Reading a minibinder interface on a bacterial heme-binding protein

A phenylalanine on a loop is the landmark of this site on the target, a bacterial heme-binding protein. Beyond its ring lies a surface of helices and loops that mixes hydrophobic side chains, charges and accessible backbone. The binder is a 75-residue minibinder.

Target sequence: MKLQLALLSTLLATGLLHADHHASPPVSSRSTLTLDGAKKVLAAAEAFARANGAGPSIAIVDEGGHLIAFTRPEGGFVAGANVSIGKARTAAIFKKPTKDFEEIVNKGRFTMTALPDFTPLQGGVPITVAGQVVGAIGVSGAKSAQQDEEVAMAGARAIAETKLTQAAQ

Starting binder: SDLEEIDREMATVFAMYGSRRLSPRGQRELLRRARAMLRAVERAIRRYGSDPYDDEAREFARIVIRVIEELIRAQ

Here is the predicted structure of the unmutated complex.
């Protein structure tokens, strides 16, 4: 009985692995930002902001733009929470600093603004490890849009040198 | 207070701007709100000086106004 159940489980697993195959595999692996990684990014961003006299809202998201970690200053701008999350999501999904999208919109190219939840405000930065975007950080409420981005970059750098044991797929 | 008003308007304008699609009526309402927010922010800056949150709200209001004016004109 035990041996028959093990054989059946193996055959079912093998069958599922062969169910959908083509020249390209139907799935692949990628590195994802862990909660511990997000906490390190957040701590570095907060330390940089504090050292520069700022207390912004800071959001850390995964590669899909889903929130992992967040901080908001006491008495801070309530809308800053949603704005920082929007910047992080935009940077993660498009794998570019949100400054790039602010520049495009300011030059009169509005086509991307038709996308839902698109936040074209400087202060969102991808978090890249070993050439792979693993998430992003969004910052709102520093002393300027440029400082928002500087805080975000300080956070992203905190884990940038992490080695991936098995190269990201 | 002026800060609470700007904060409330920014939250609303940001949520409306993030919507996938707005009807023509919704676009006009968003434009009205963004213009009102811009005026409130400009008053606060004149009265109290620049604040980082006010500066971001002002820049966002300007972006929303430009985008929605273009969308309305293109109809």

All structures and binding outcomes here are computed predictions, not measurements.

The landmark is target Phe77, which initially touches binder Asp7 and Tyr53. The binder's first helix runs past target Val78, Ala79 and Val83, while its third reaches from target Lys143 across Leu121 to Phe110. Each step edits the current lead, meaning the best design so far.

The first step is E59R, in the third helix, and the modelled complex binds far more tightly than the starting one. Binder Glu59 has no stable partner, whereas Arg59 forms a salt bridge with target Glu102 and rests against Leu121. The likely benefit is a complementary charge on a side chain long enough to pack as well. This becomes the current lead.

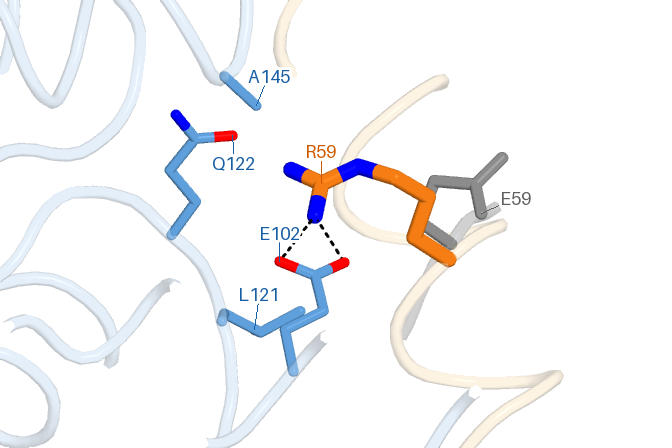
E59R beside target Glu102 and Leu121, with the old side chain gray, the new one orange and target residues blue. The close-ups each come from a single predicted structure, whose polar contacts are dashed; the text follows the consensus of the predictions, so the two can differ.

With G18N/Y53D, predicted engagement with the target intensifies. In the first helix, Gly18's backbone hydrogen bond to target Asp117 gives way to a glancing contact from Asn18, and neighbouring Tyr17 gains a bond to the backbone of target Phe118. In the third, Asp53 gives up the tyrosine's packing on Phe77. These contacts do not clearly explain the gain or single out either edit. Both are carried forward.

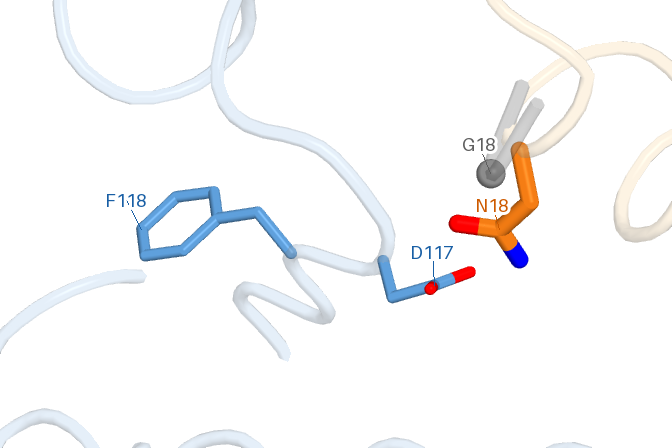
G18N beside target Asp117 and Phe118.

In the F14L/R59E variant, the computed association is far weaker than in the current lead, and no reliable binding position emerges. The edits remove a first-helix ring that lies against target Asn82, Val83 and Thr119, and return an acid to the vicinity of target Glu102. Either could hurt, and neither is kept.

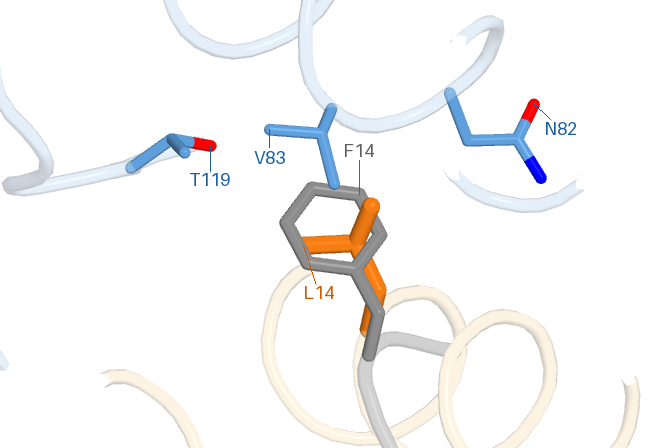
F14L with target Asn82, Val83 and Thr119.

The E56R/R59M/V67L/E70L variant is expected to bind far more weakly than the current lead. Its placement is uncertain, so only the old contacts can guide us. These third-helix edits take away the salt bridges from binder Glu56 to target Lys87 and from binder Arg59 to target Glu102, and alter residues lying against target Phe110. Losing the charge pairs is a plausible cause.

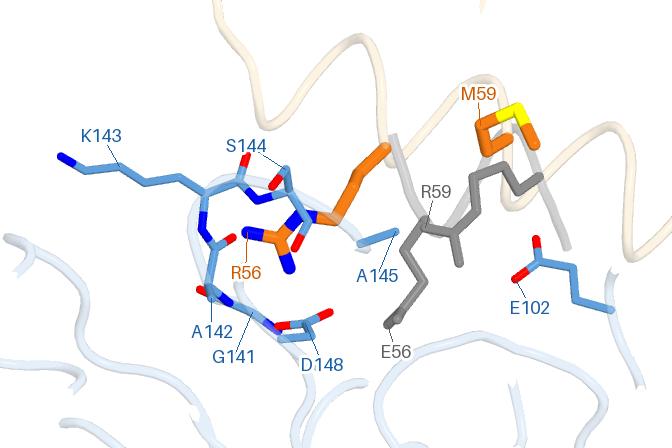
E56R and R59M, overlaid on the earlier design's pose, near target Glu102, Lys143 and Asp148.

The M10L/F14L/S23K/V67R combination sharply reduces predicted affinity. Binder Leu10 still touches target Ala79, and loop position 23 stays out of the interface. Arg67 trades valine's packing on target Phe110 for a hydrogen bond to Thr113 and contact with Ala114. Leu14 keeps target Asn82 and Val83 but misses Thr119. Both helices thus lose some packing, and this step cannot divide the blame.

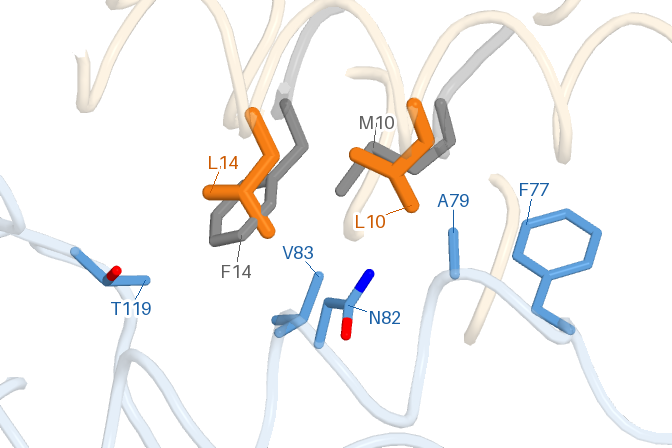
F14L and M10L with target Ala79, Asn82, Val83 and Thr119.

With F14L alone, the modelled complex binds far less tightly than the current lead. Leucine again reaches target Asn82 and Val83 without reaching Thr119. This edit is therefore enough for a large loss, although that does not clear its earlier companions. Hydrophobicity alone seems insufficient here, where a flat ring may fit better than a branched chain.

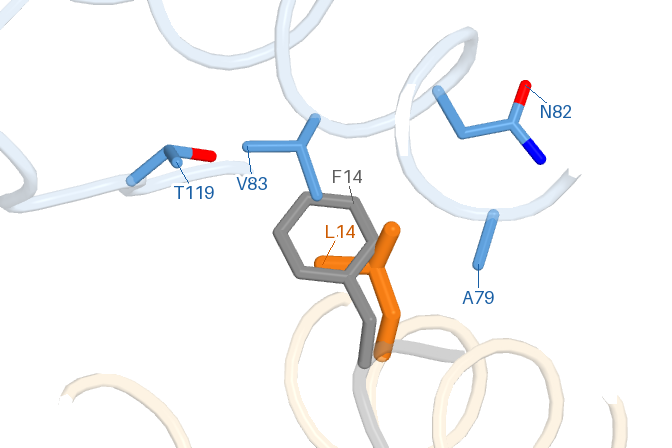
F14L among target Ala79, Asn82, Val83 and Thr119.

For L3A/R20E/D54G/E56P, predicted engagement fades severely, leaving no dependable bound arrangement. Binder Leu3 has no regular contact to lose, but loop residue Arg20 touches target Pro116, Asp54 touches Ser144, and Glu56 pairs with Lys87. Besides removing those side chains, the edits put glycine and proline early in the third helix, which could destabilize it.

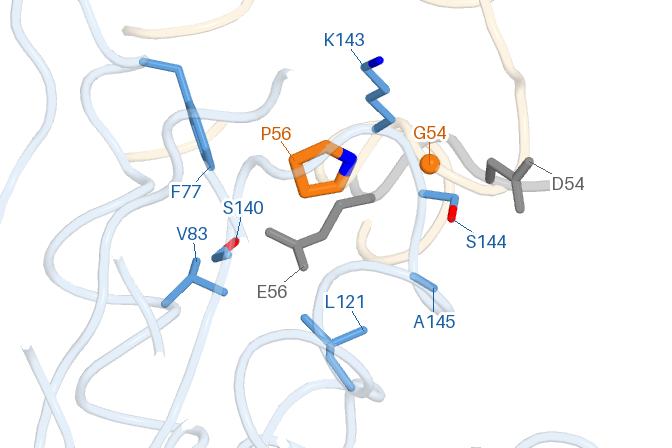
E56P and D54G near target Phe77, Ser140 and Ser144.

In the I63F variant, the computed hold on the target is weaker than in the current lead. Both side chains sit in the middle of the third helix against target Val105 and Pro120, so the ring gains no new partner. Meanwhile, binder Tyr17 loses its hydrogen bond to target Phe118. Perhaps the extra bulk disturbs the neighbouring fit.

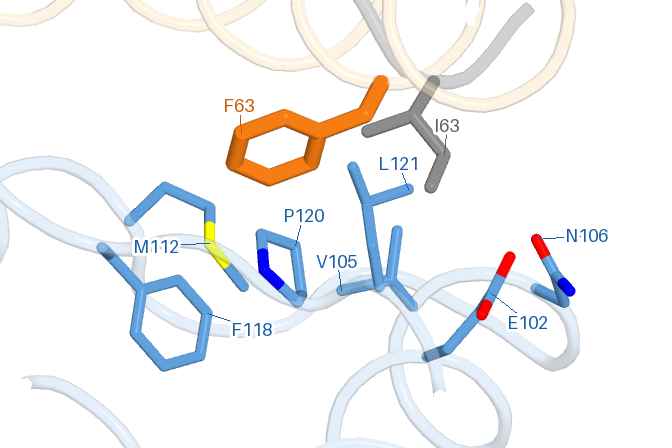
I63F with target Val105, Phe118 and Pro120.

The E56R variant is expected to show weaker binding than the current lead. Binder Glu56 pairs with target Lys87, hydrogen-bonds to Ser140 and touches Leu121, despite lying near the like-charged Asp148. Arginine instead contacts target Phe77, Gly141 and the backbone of Ala142, with no salt bridge to Asp148. The existing polar partners apparently outweigh any relief from repulsion, and Glu56 stays.

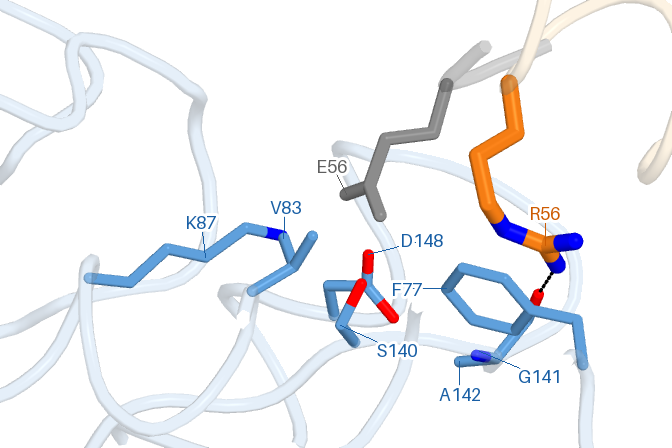
E56R among target Lys87, Ser140, Ala142 and Asp148.

The Y17N edit lowers predicted affinity. Tyr17, late in the binder's first helix, lies against target Pro120 and hydrogen-bonds to the Phe118 backbone. Asparagine only grazes Phe118. It can form hydrogen bonds too, but probably lacks the reach and packing surface of the ring.

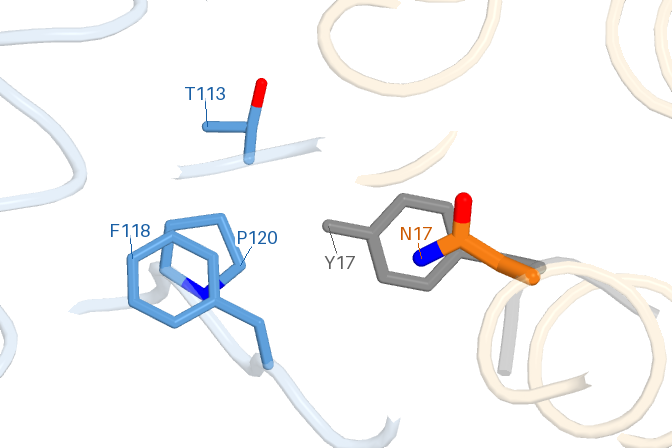
Y17N beside target Thr113, Phe118 and Pro120.

The D7Q complex is modelled as less tightly bound than the current lead. Asp7, in the first helix, hydrogen-bonds to the backbone of target Val78 and Ala79, while glutamine retains only the contact with Phe77. Those backbone groups begin a target helix, where free amide hydrogens welcome a carboxylate. A longer, neutral side chain appears to cap that helix poorly.

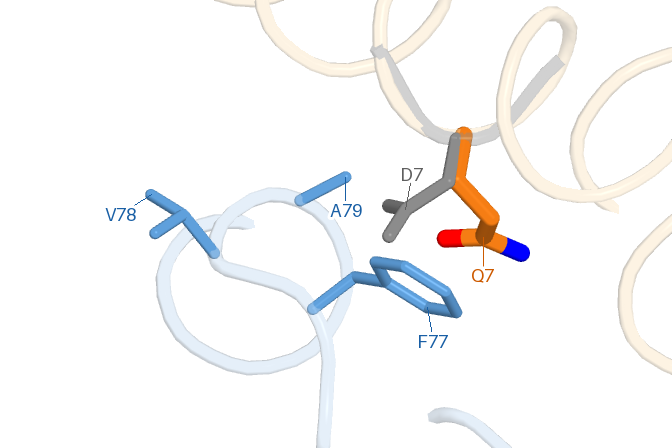
D7Q with target Phe77, Val78 and Ala79.

With A11L/S19A/D54L/E70A, predicted engagement strengthens. Leu11, in the first helix, covers target Val78 as well as Ala79, and Leu54 lies against Phe77 where the aspartate touched Ser144. Loop residue Ala19 just brushes target Pro116, and Ala70 maintains the contact with Phe110. More hydrophobic coverage around Phe77 and Val78 is a reasonable explanation, though no edit is isolated. All four enter the current lead.

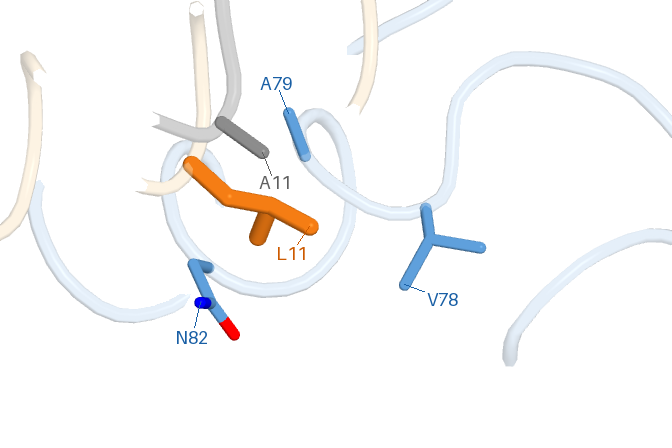
A11L beside target Val78, Ala79 and Asn82.

In the P52E/E56F/R66L/L71E variant, modelled binding is much weaker than in the current lead. Binder Pro52 fits against target Gly141, Ala142 and Lys143, but glutamate keeps only Lys143. Phe56 finds target Gly80 and Val83 at the cost of the bonds to Lys87 and Ser140. Leu66 shifts from target Phe110 to Val105, and Glu71 puts a charge against nonpolar Ala114. Any of these third-helix changes could contribute.

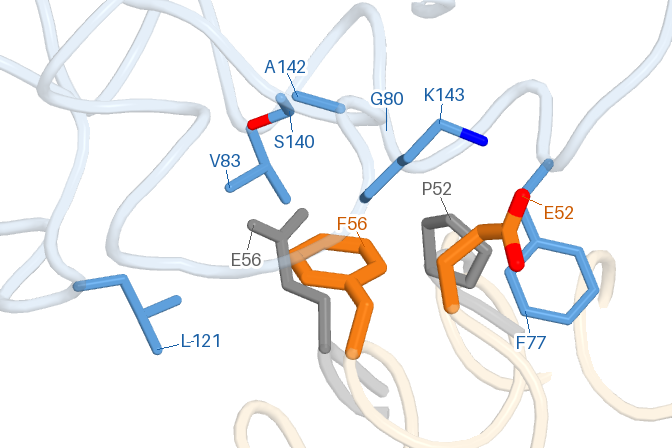
E56F and P52E near target Gly80, Val83, Ser140 and Lys143.

The L11A/Y17F variant is expected to bind about on par with the current lead. Ala11 makes only faint contact with target Ala79. Phe17 loses the hydrogen bond that tyrosine now makes to the backbone of target Thr113, and skims Phe118 and Pro120. Unless the edits offset each other, neither Leu11 nor the hydroxyl is essential. Set beside Y17N, this suggests that the ring matters more. The current lead stands.

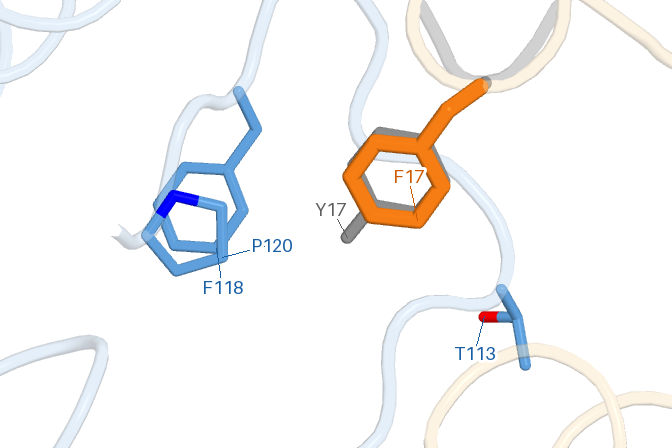
Y17F with target Thr113, Phe118 and Pro120.

The N18S edit is roughly neutral for predicted affinity. In the current lead, Asn18 packs against target Asp117 and bonds to the backbone of Asp117 and Phe118. Serine preserves just the backbone-to-backbone bond with Asp117, so the additional asparagine contacts seem to add little. Asn18 is retained.

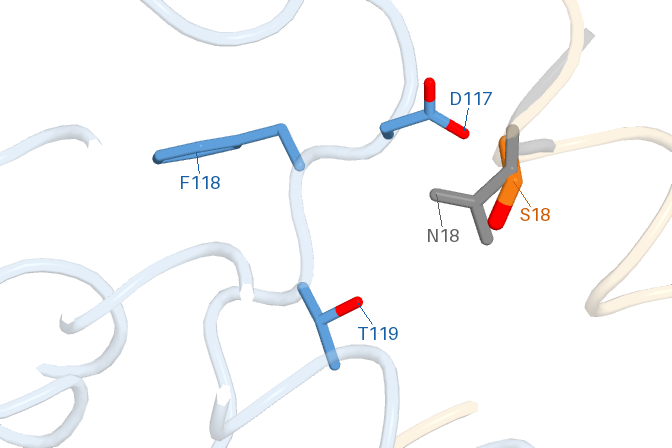
N18S beside target Asp117, Phe118 and Thr119.

The F14T complex binds less tightly than the current lead in the prediction. Threonine makes no lasting contact where the ring covered target Asn82, Val83 and Thr119, and binder Asn18 loses its hydrogen bonds to Asp117. As with leucine, a smaller side chain seems unable to span this patch.

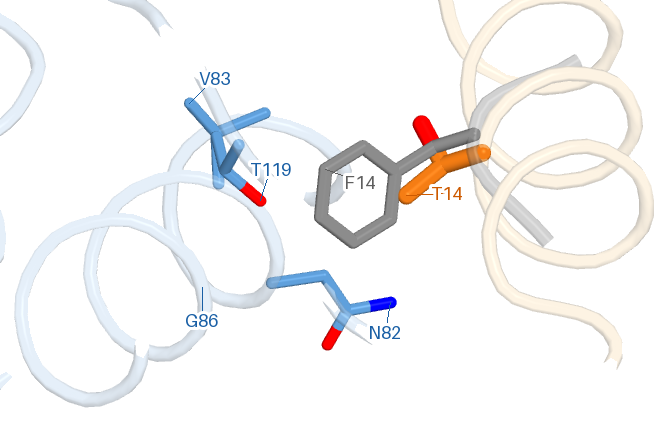
F14T among target Asn82, Val83, Gly86 and Thr119.

With D7H, predicted engagement fades. Histidine touches target Phe77 but, like glutamine, forfeits the backbone bonds to Val78 and Ala79. Two quite different replacements lose the same interactions, which supports the idea that aspartate's short, charged side chain suits this helix end.

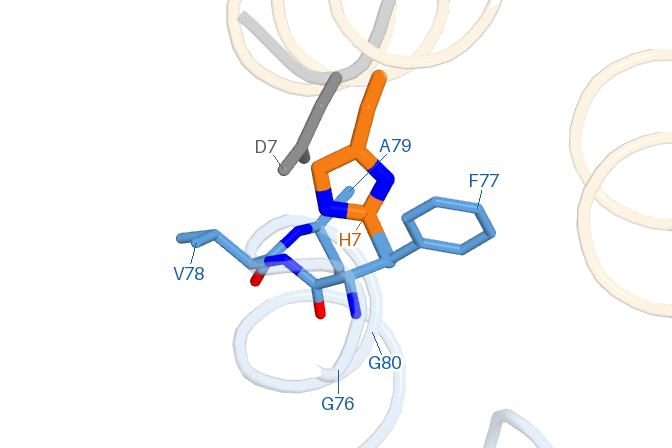
D7H with target Phe77, Val78 and Ala79.

The best design overall comes from the twelfth step. It carries A11L/G18N/S19A/Y53D/D54L/E59R/E70A, has a confidently modelled interface, and is predicted to bind far better than the start.

Final binder: SDLEEIDREMLTVFAMYNARRLSPRGQRELLRRARAMLRAVERAIRRYGSDPDLDEARRFARIVIRVIEALIRAQ

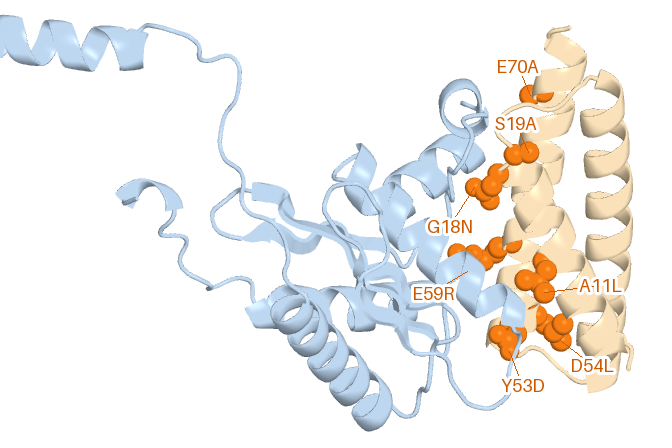
The whole final complex, with the target pale blue, the binder pale orange and side chains that differ from the start as orange spheres.

On the binder's first helix, the predictions favor aspartate at 7 to meet the backbone of target Val78 and Ala79, phenylalanine at 14 to span Asn82, Val83 and Thr119, and probably an aromatic ring at 17. Position 18 accepts either asparagine or serine while its backbone bonds to target Asp117.

On the third helix, they favor glutamate at 56 for target Lys87 and Ser140, arginine at 59 for target Glu102, and isoleucine over phenylalanine at 63 against Val105 and Pro120. Leucines at binder positions 11 and 54 may help around target Phe77 and Val78, but their support comes from a combined step, and Leu11 looks dispensable.

The predictions argue against shrinking the rings at 14 and 17, swapping Asp7 for a longer neutral residue, adding bulk at 63, and placing a positive charge at 56 or a negative one at 59. This target appears to want closely fitted hydrophobic side chains, with charges placed where a specific partner can receive them.